The target is a DUF3368 domain-containing protein from Actinomycetota, possibly a single domain of it: MTSKEPVSLVIDTGPLSHLAKAGWLSVLRSVAGGRTVVMTAEVEAELHEGLHRYPHLQQVLEARWIRTEELRSTAELTSFADFAARLVVGTRNVGEASVLAYAAVHDCVAVVDDGAARKAAHDFDVKQRGTLGLLCEAIREGLLTVDVVSDIADHLLESEYRLPFGPGNFRAWARENGLVPPDR

The starting design is a 66-residue minibinder: DEQEQELIRQFRSIEFLGMLIKEKTEKLLNSDGIDMKEVQLIINMLIELGKKIDKFMKDYEDYLNS

The site is a target helix running from T74 to R86, together with loop residues R72 and S73. It offers a nonpolar patch, formed by L77, F80, A81, A84 and A85, and the charged side chains of D82 and R86. All structures and binding outcomes here are computer predictions, not measurements.

On the binder's first helix, R9 lies against target R86, R12 meets A85, and S13 hydrogen bonds to D82. Binder F16 covers target F80, A81 and A84, while L20 touches L77 and F80, and K24 reaches L77. On the second helix, binder L41 rests against target R72, S73, T74 and L77. Binder N44 meets T74, M45 meets L77, and K52 forms a salt bridge with D82. Each variant is built on and compared with the baseline, meaning the best design so far.

The first variant changes N to Y at position 44 and K to N at position 52. Predicted binding is far weaker. No reliable bound structure emerges, so only the old contacts offer clues. Tyrosine may crowd target T74, and neutral asparagine cannot keep the salt bridge to target D82. The starting design remains the baseline.

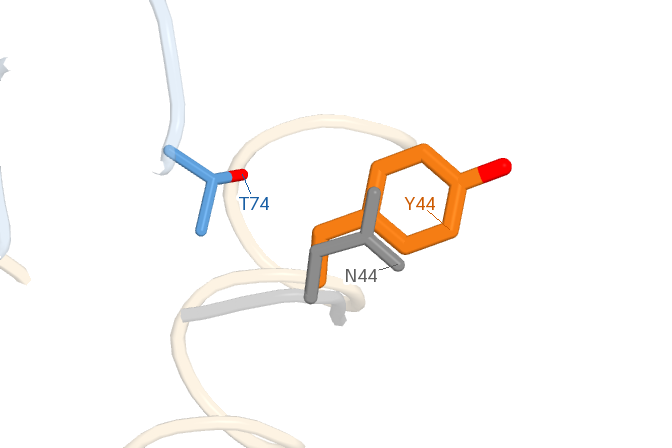
N to Y at position 44 beside target T74, with the old side chain in gray, the new one in orange and the target in blue. In every panel, a dashed line is a polar contact in that particular model; the text follows the consensus of the predictions, so the two can differ.

Next come F to I at position 16 and E to A at position 38. Computed binding goes up, and both changes enter the baseline. Isoleucine touches target A81, A84 and A85, where phenylalanine touches F80, A81 and A84, and binder K24 leaves target L77. Position 38 has no stable target contact either way. The smaller side chain may suit the alanine patch, but neither change is tested alone.

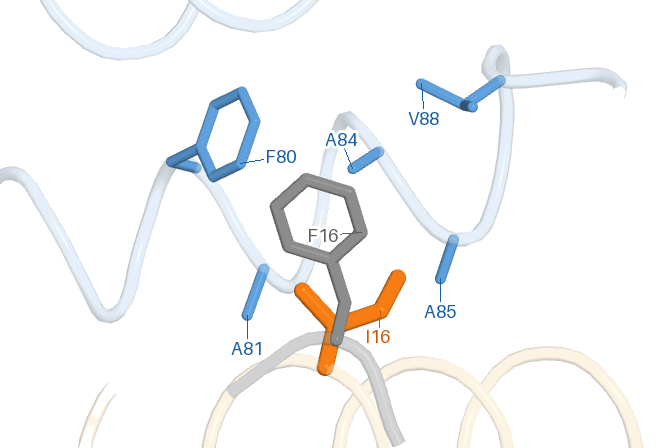
F to I at position 16, with target F80, A81, A84, A85 and V88.

With L to P at position 41, predicted binding is much weaker. Leucine's packing against target S73, T74 and L77 gives way to a backbone hydrogen bond with T74, and binder K24 returns to L77. Proline offers less nonpolar surface and tends to distort helices, either of which could explain the loss.

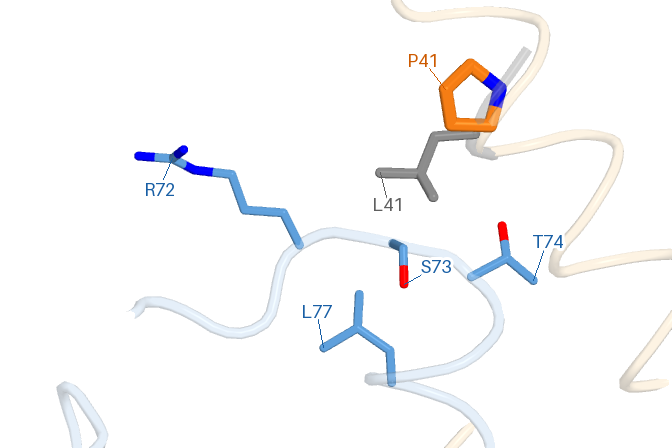
L to P at position 41, near target R72, S73, T74 and L77.

Changing R to E at position 12 makes computed binding go down. Arginine touches target A85 and, in this baseline, hydrogen bonds to the backbone of A85 and V88. Glutamate keeps only the packing against A85, probably because its shorter, acidic side chain cannot donate hydrogen bonds to backbone carbonyls. Arginine stays.

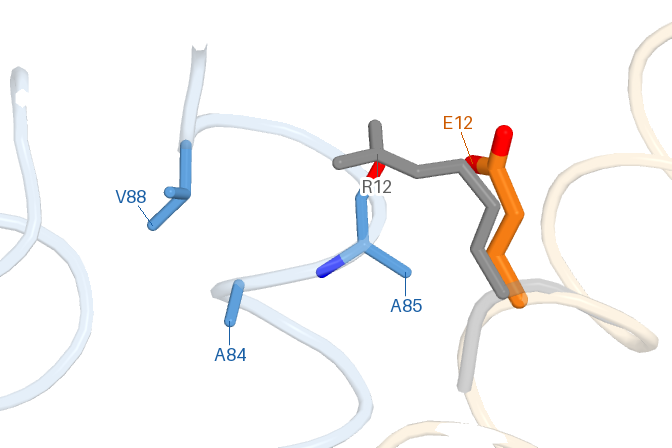
R to E at position 12, with target A84, A85 and V88.

The next variant pairs G to S at position 18 with K to D at position 37. Predicted binding is stronger, and both are carried forward. Neither position holds a lasting contact with the target before or after, so the contacts do not explain the gain. An effect on the binder's own fold is possible.

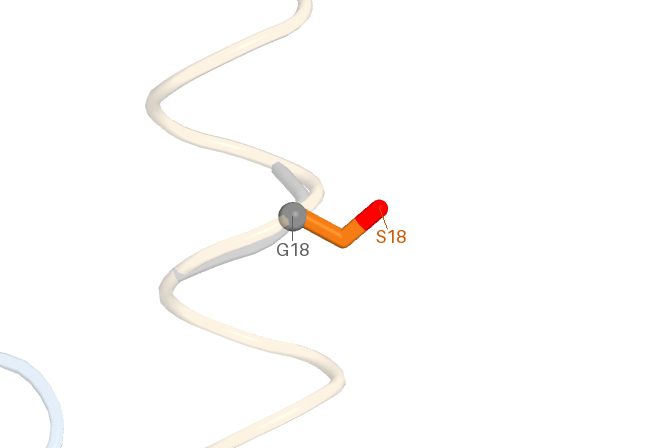
G to S at position 18, with no target residue close enough to draw.

For R to H at position 12 together with L to V at position 17, computed binding goes down. Histidine, like arginine, meets target A85. Leucine grazes target L77, T78 and A81, whereas valine grazes only A81, and binder E48 gains contact with T78. Shorter reach or valine's lower helix preference may be responsible. Neither change is kept.

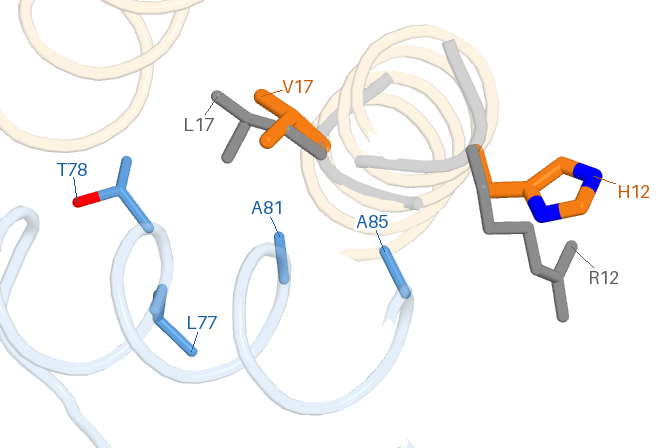
R to H at position 12 and L to V at position 17, with target L77, T78, A81 and A85.

Now take L to F at position 41 and E to M at position 48. Predicted binding is far weaker, and the binder cannot be placed on the target with confidence. In the baseline, binder L41 sits against target S73, T74 and L77, while E48 only brushes T74 and T78. A rigid ring may fit the leucine's space poorly, though methionine could also contribute.

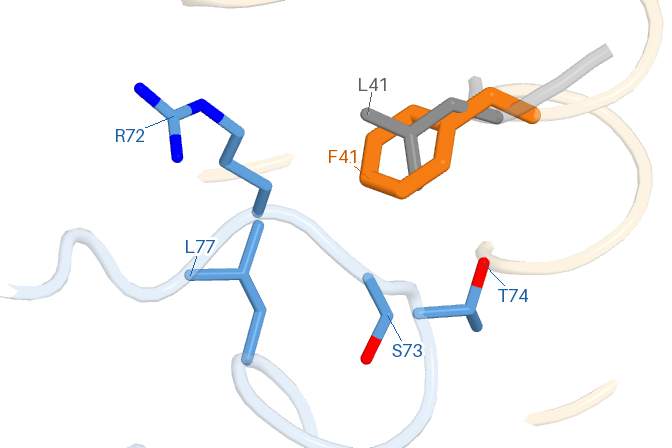
L to F at position 41, beside target R72, S73, T74 and L77.

Combining S to M at position 13 with I to V at position 16 sends computed binding sharply down. Methionine touches target A81 and D82 but loses serine's hydrogen bond to D82, and the salt bridge from binder K52 disappears too. Valine keeps target F80, A81 and A84 but misses A85. New contacts from binder L17 to A81 and L20 to F80 do not compensate. A plausible cost is covering a charged aspartate while removing its polar partners.

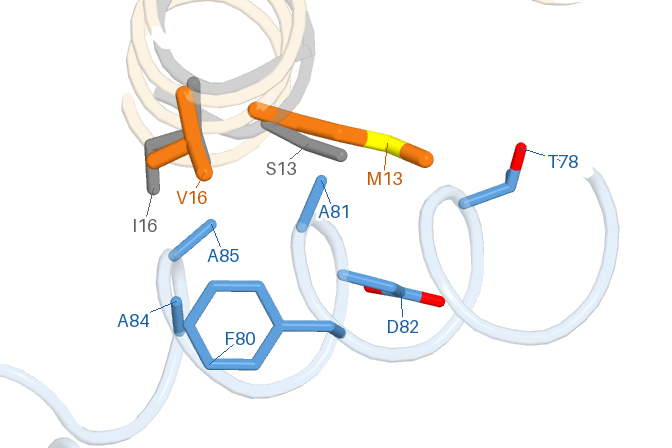
I to V at position 16 and S to M at position 13, with target T78, F80, A81, D82, A84 and A85.

A single change, N to D at position 44, leaves predicted binding about the same. The two side chains are similar in shape and both lie against target T74, so the added charge appears tolerated. The baseline keeps asparagine.

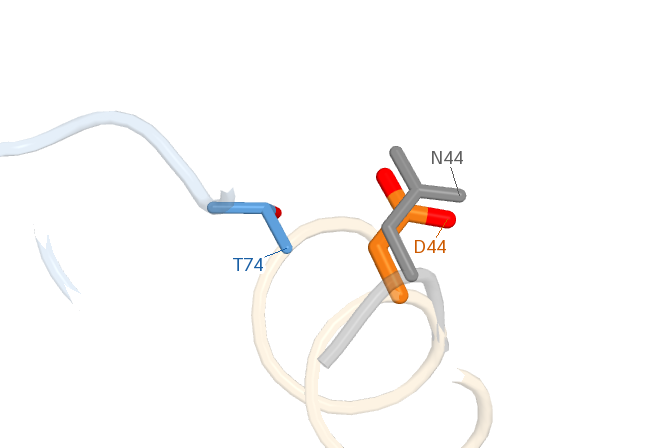
N to D at position 44, next to target T74.

With E to N at position 6 and K to M at position 52, predicted binding is weaker. Position 6 loses a faint contact with target R86. Methionine merely skims target T78 and D82, in place of lysine's salt bridge to D82, while binder E48 picks up T74. The missing charge pair is the likelier cause, though the changes are not separated.

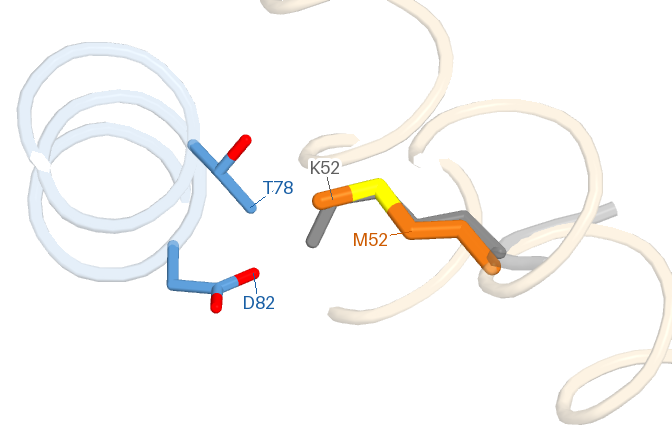
K to M at position 52, with target T78 and D82.

Another variant carries L to Q at position 41 and K to H at position 52. Computed binding goes down steeply. Glutamine trades leucine's packing for a hydrogen bond to the backbone of target R72, and histidine turns the salt bridge with target D82 into a hydrogen bond. Binder E6 gains a salt bridge to R86. The new polar contacts seem to be worth less than those given up.

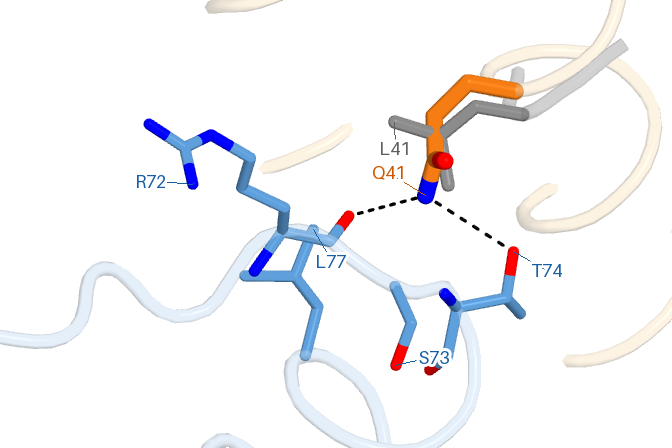
L to Q at position 41, with target R72, S73, T74 and L77.

After E to A at position 6, computed binding is essentially unchanged. The light contact with target R86 vanishes, and binder S13 gains a hydrogen bond to the backbone of target D82. Glutamate stays, but seems to contribute little in this baseline. That supports attributing the earlier loss with N6 and M52 mainly to the methionine.

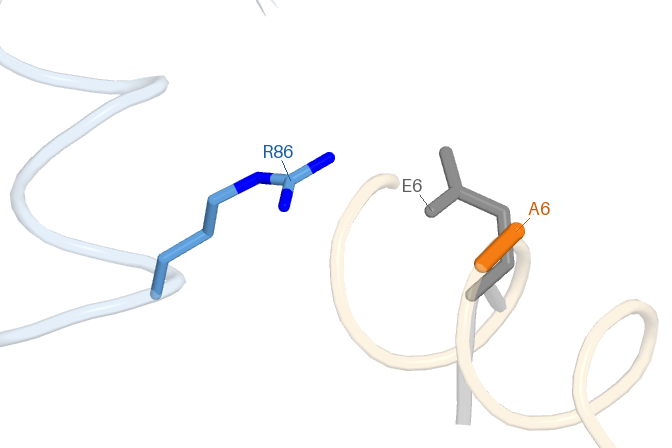
E to A at position 6, near target R86.

Consider R to V at position 9 with L to K at position 41. Predicted binding is much weaker. Valine touches target A85 and R86 and removes a positive charge from beside R86. Lysine, like glutamine, hydrogen bonds to the backbone of target R72 and gives up leucine's packing. Binder E6 also pairs with R86, and M45 reaches T74. The loss at position 41 probably outweighs any benefit elsewhere.

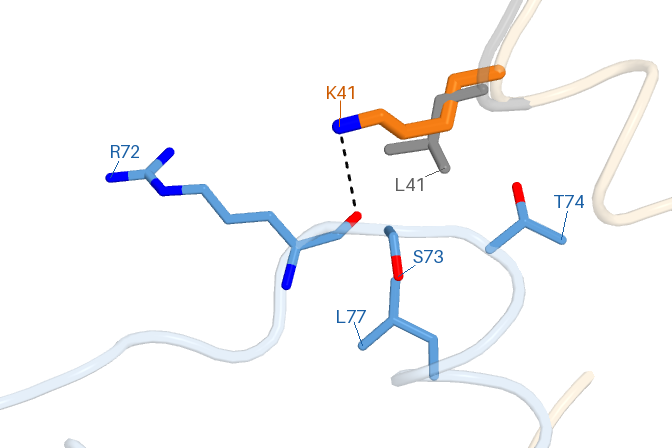
L to K at position 41, alongside target R72, S73, T74 and L77.

When E to H at position 6 accompanies L to K at position 17, computed binding goes far down. There is no dependable model of the complex. Since position 6 tolerates alanine, suspicion falls on the lysine. Binder L17 only brushes target L77, T78 and A81, but a charge there could disturb the nonpolar interface or the binder's own core.

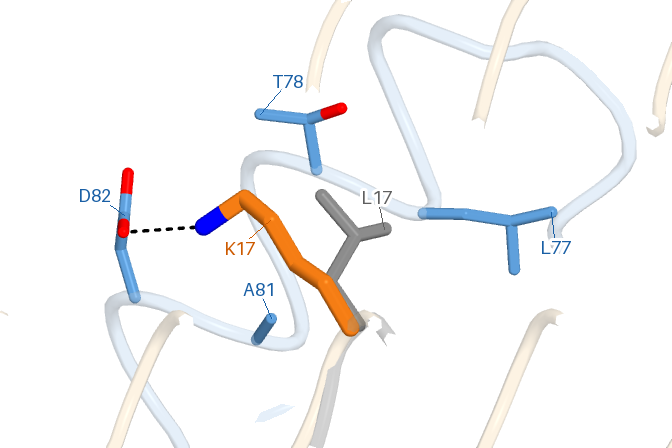
L to K at position 17, with target L77, T78, A81 and D82.

Changing R to Y at position 9 makes predicted binding stronger, and this variant becomes the baseline. Arginine places its positive charge close to that of target R86. Tyrosine lies against R86 without the charge, and binder E6 now forms a salt bridge with the same residue. The gain probably comes from relieving repulsion while keeping contact.

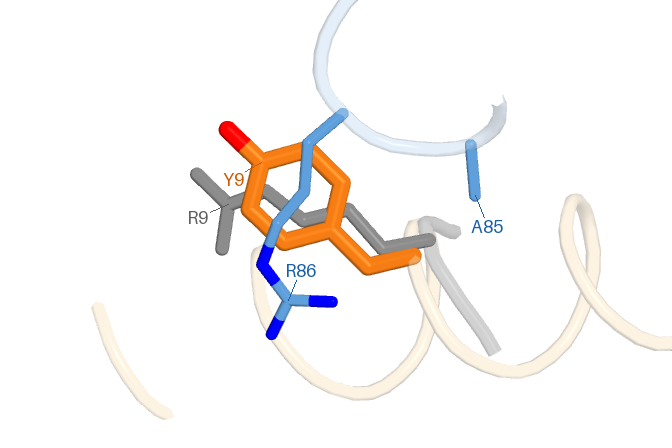
R to Y at position 9, with target A85 and R86.

With I to F at position 16 and M to L at position 45, computed binding holds roughly level. Phenylalanine keeps target A81, A84 and A85 but exchanges F80 for V88. Leucine retains methionine's contact with target L77 and adds T74, and binder R12 gains a hydrogen bond to the V88 backbone. Neither change is adopted, and the result cautions against crediting isoleucine alone for the earlier gain.

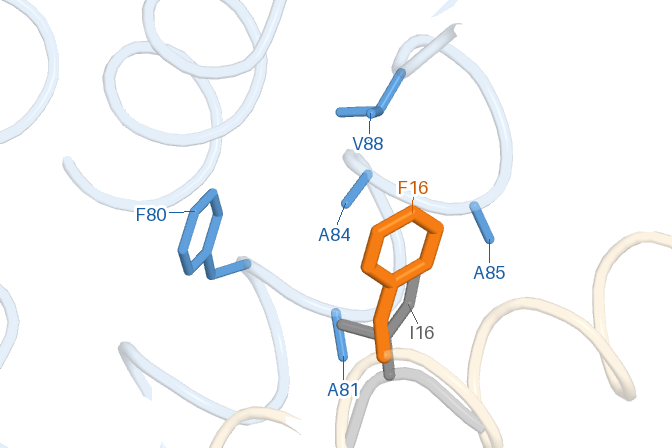
I to F at position 16, among target F80, A81, A84, A85 and V88.

Pairing E to Q at position 6 with L to I at position 20 makes little difference to predicted binding. The salt bridge to target R86 becomes a hydrogen bond, and isoleucine meets target L77 and F80 as leucine does. Both positions keep their partners, which may explain the tolerance. The baseline stands.

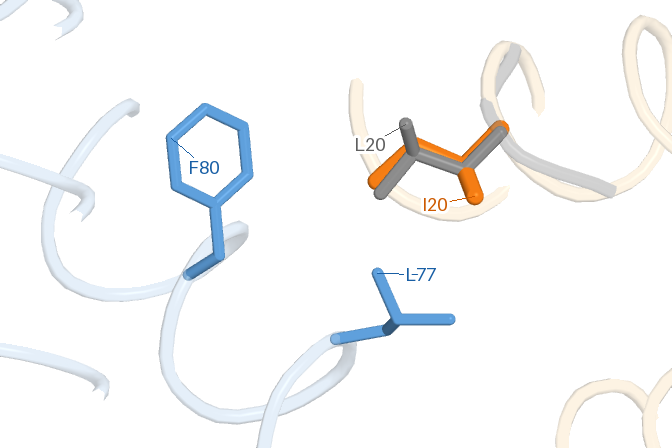
L to I at position 20, with target L77 and F80.

The best design overall is the variant that introduces Y9, which also carries I16, S18, D37 and A38: DEQEQELIYQFRSIEILSMLIKEKTEKLLNSDGIDMDAVQLIINMLIELGKKIDKFMKDYEDYLNS

Its predicted binding is far stronger than that of the starting design, and its interface is modelled with confidence.

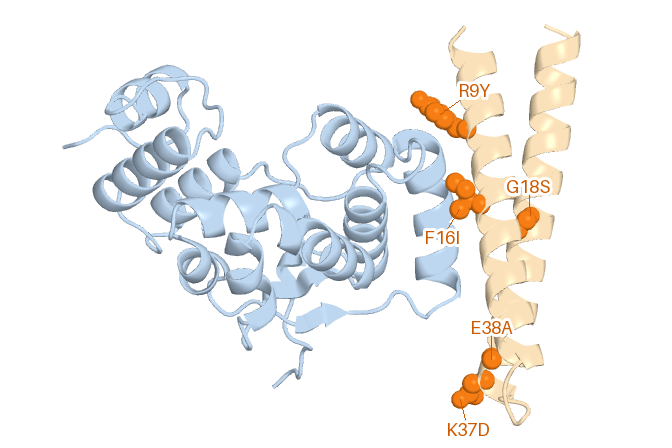
The whole final complex, with the target in pale blue, the binder in pale orange and side chains that differ from the start as orange spheres.

For this target, the predictions favor a nonpolar binder face with polar partners for the exposed charges. Binder position 16 covers target F80, A81, A84 and A85, and positions 20 and 45 cover L77. Similar hydrophobic residues are tolerated here in the combinations tried: isoleucine or phenylalanine at 16, leucine or isoleucine at 20, and methionine or leucine at 45. Position 41, against target S73, T74 and L77, looks stricter. Every variant replacing its leucine has far weaker predicted binding, although only proline is tested alone.

Around the charges, the predictions favor a small hydrogen bond donor, S13, and a positive side chain, K52, facing target D82. Beside target R86 they favor neutral tyrosine over arginine at binder position 9, while the salt bridge from E6 appears optional. Arginine is preferred at position 12, within reach of the target backbone at A85, and a small polar residue suits position 44 beside T74. The changes to avoid, with less certainty where they come in pairs, are replacing binder L41, taking away the polar partners of target D82, making position 12 acidic, and putting a positive charge at position 17.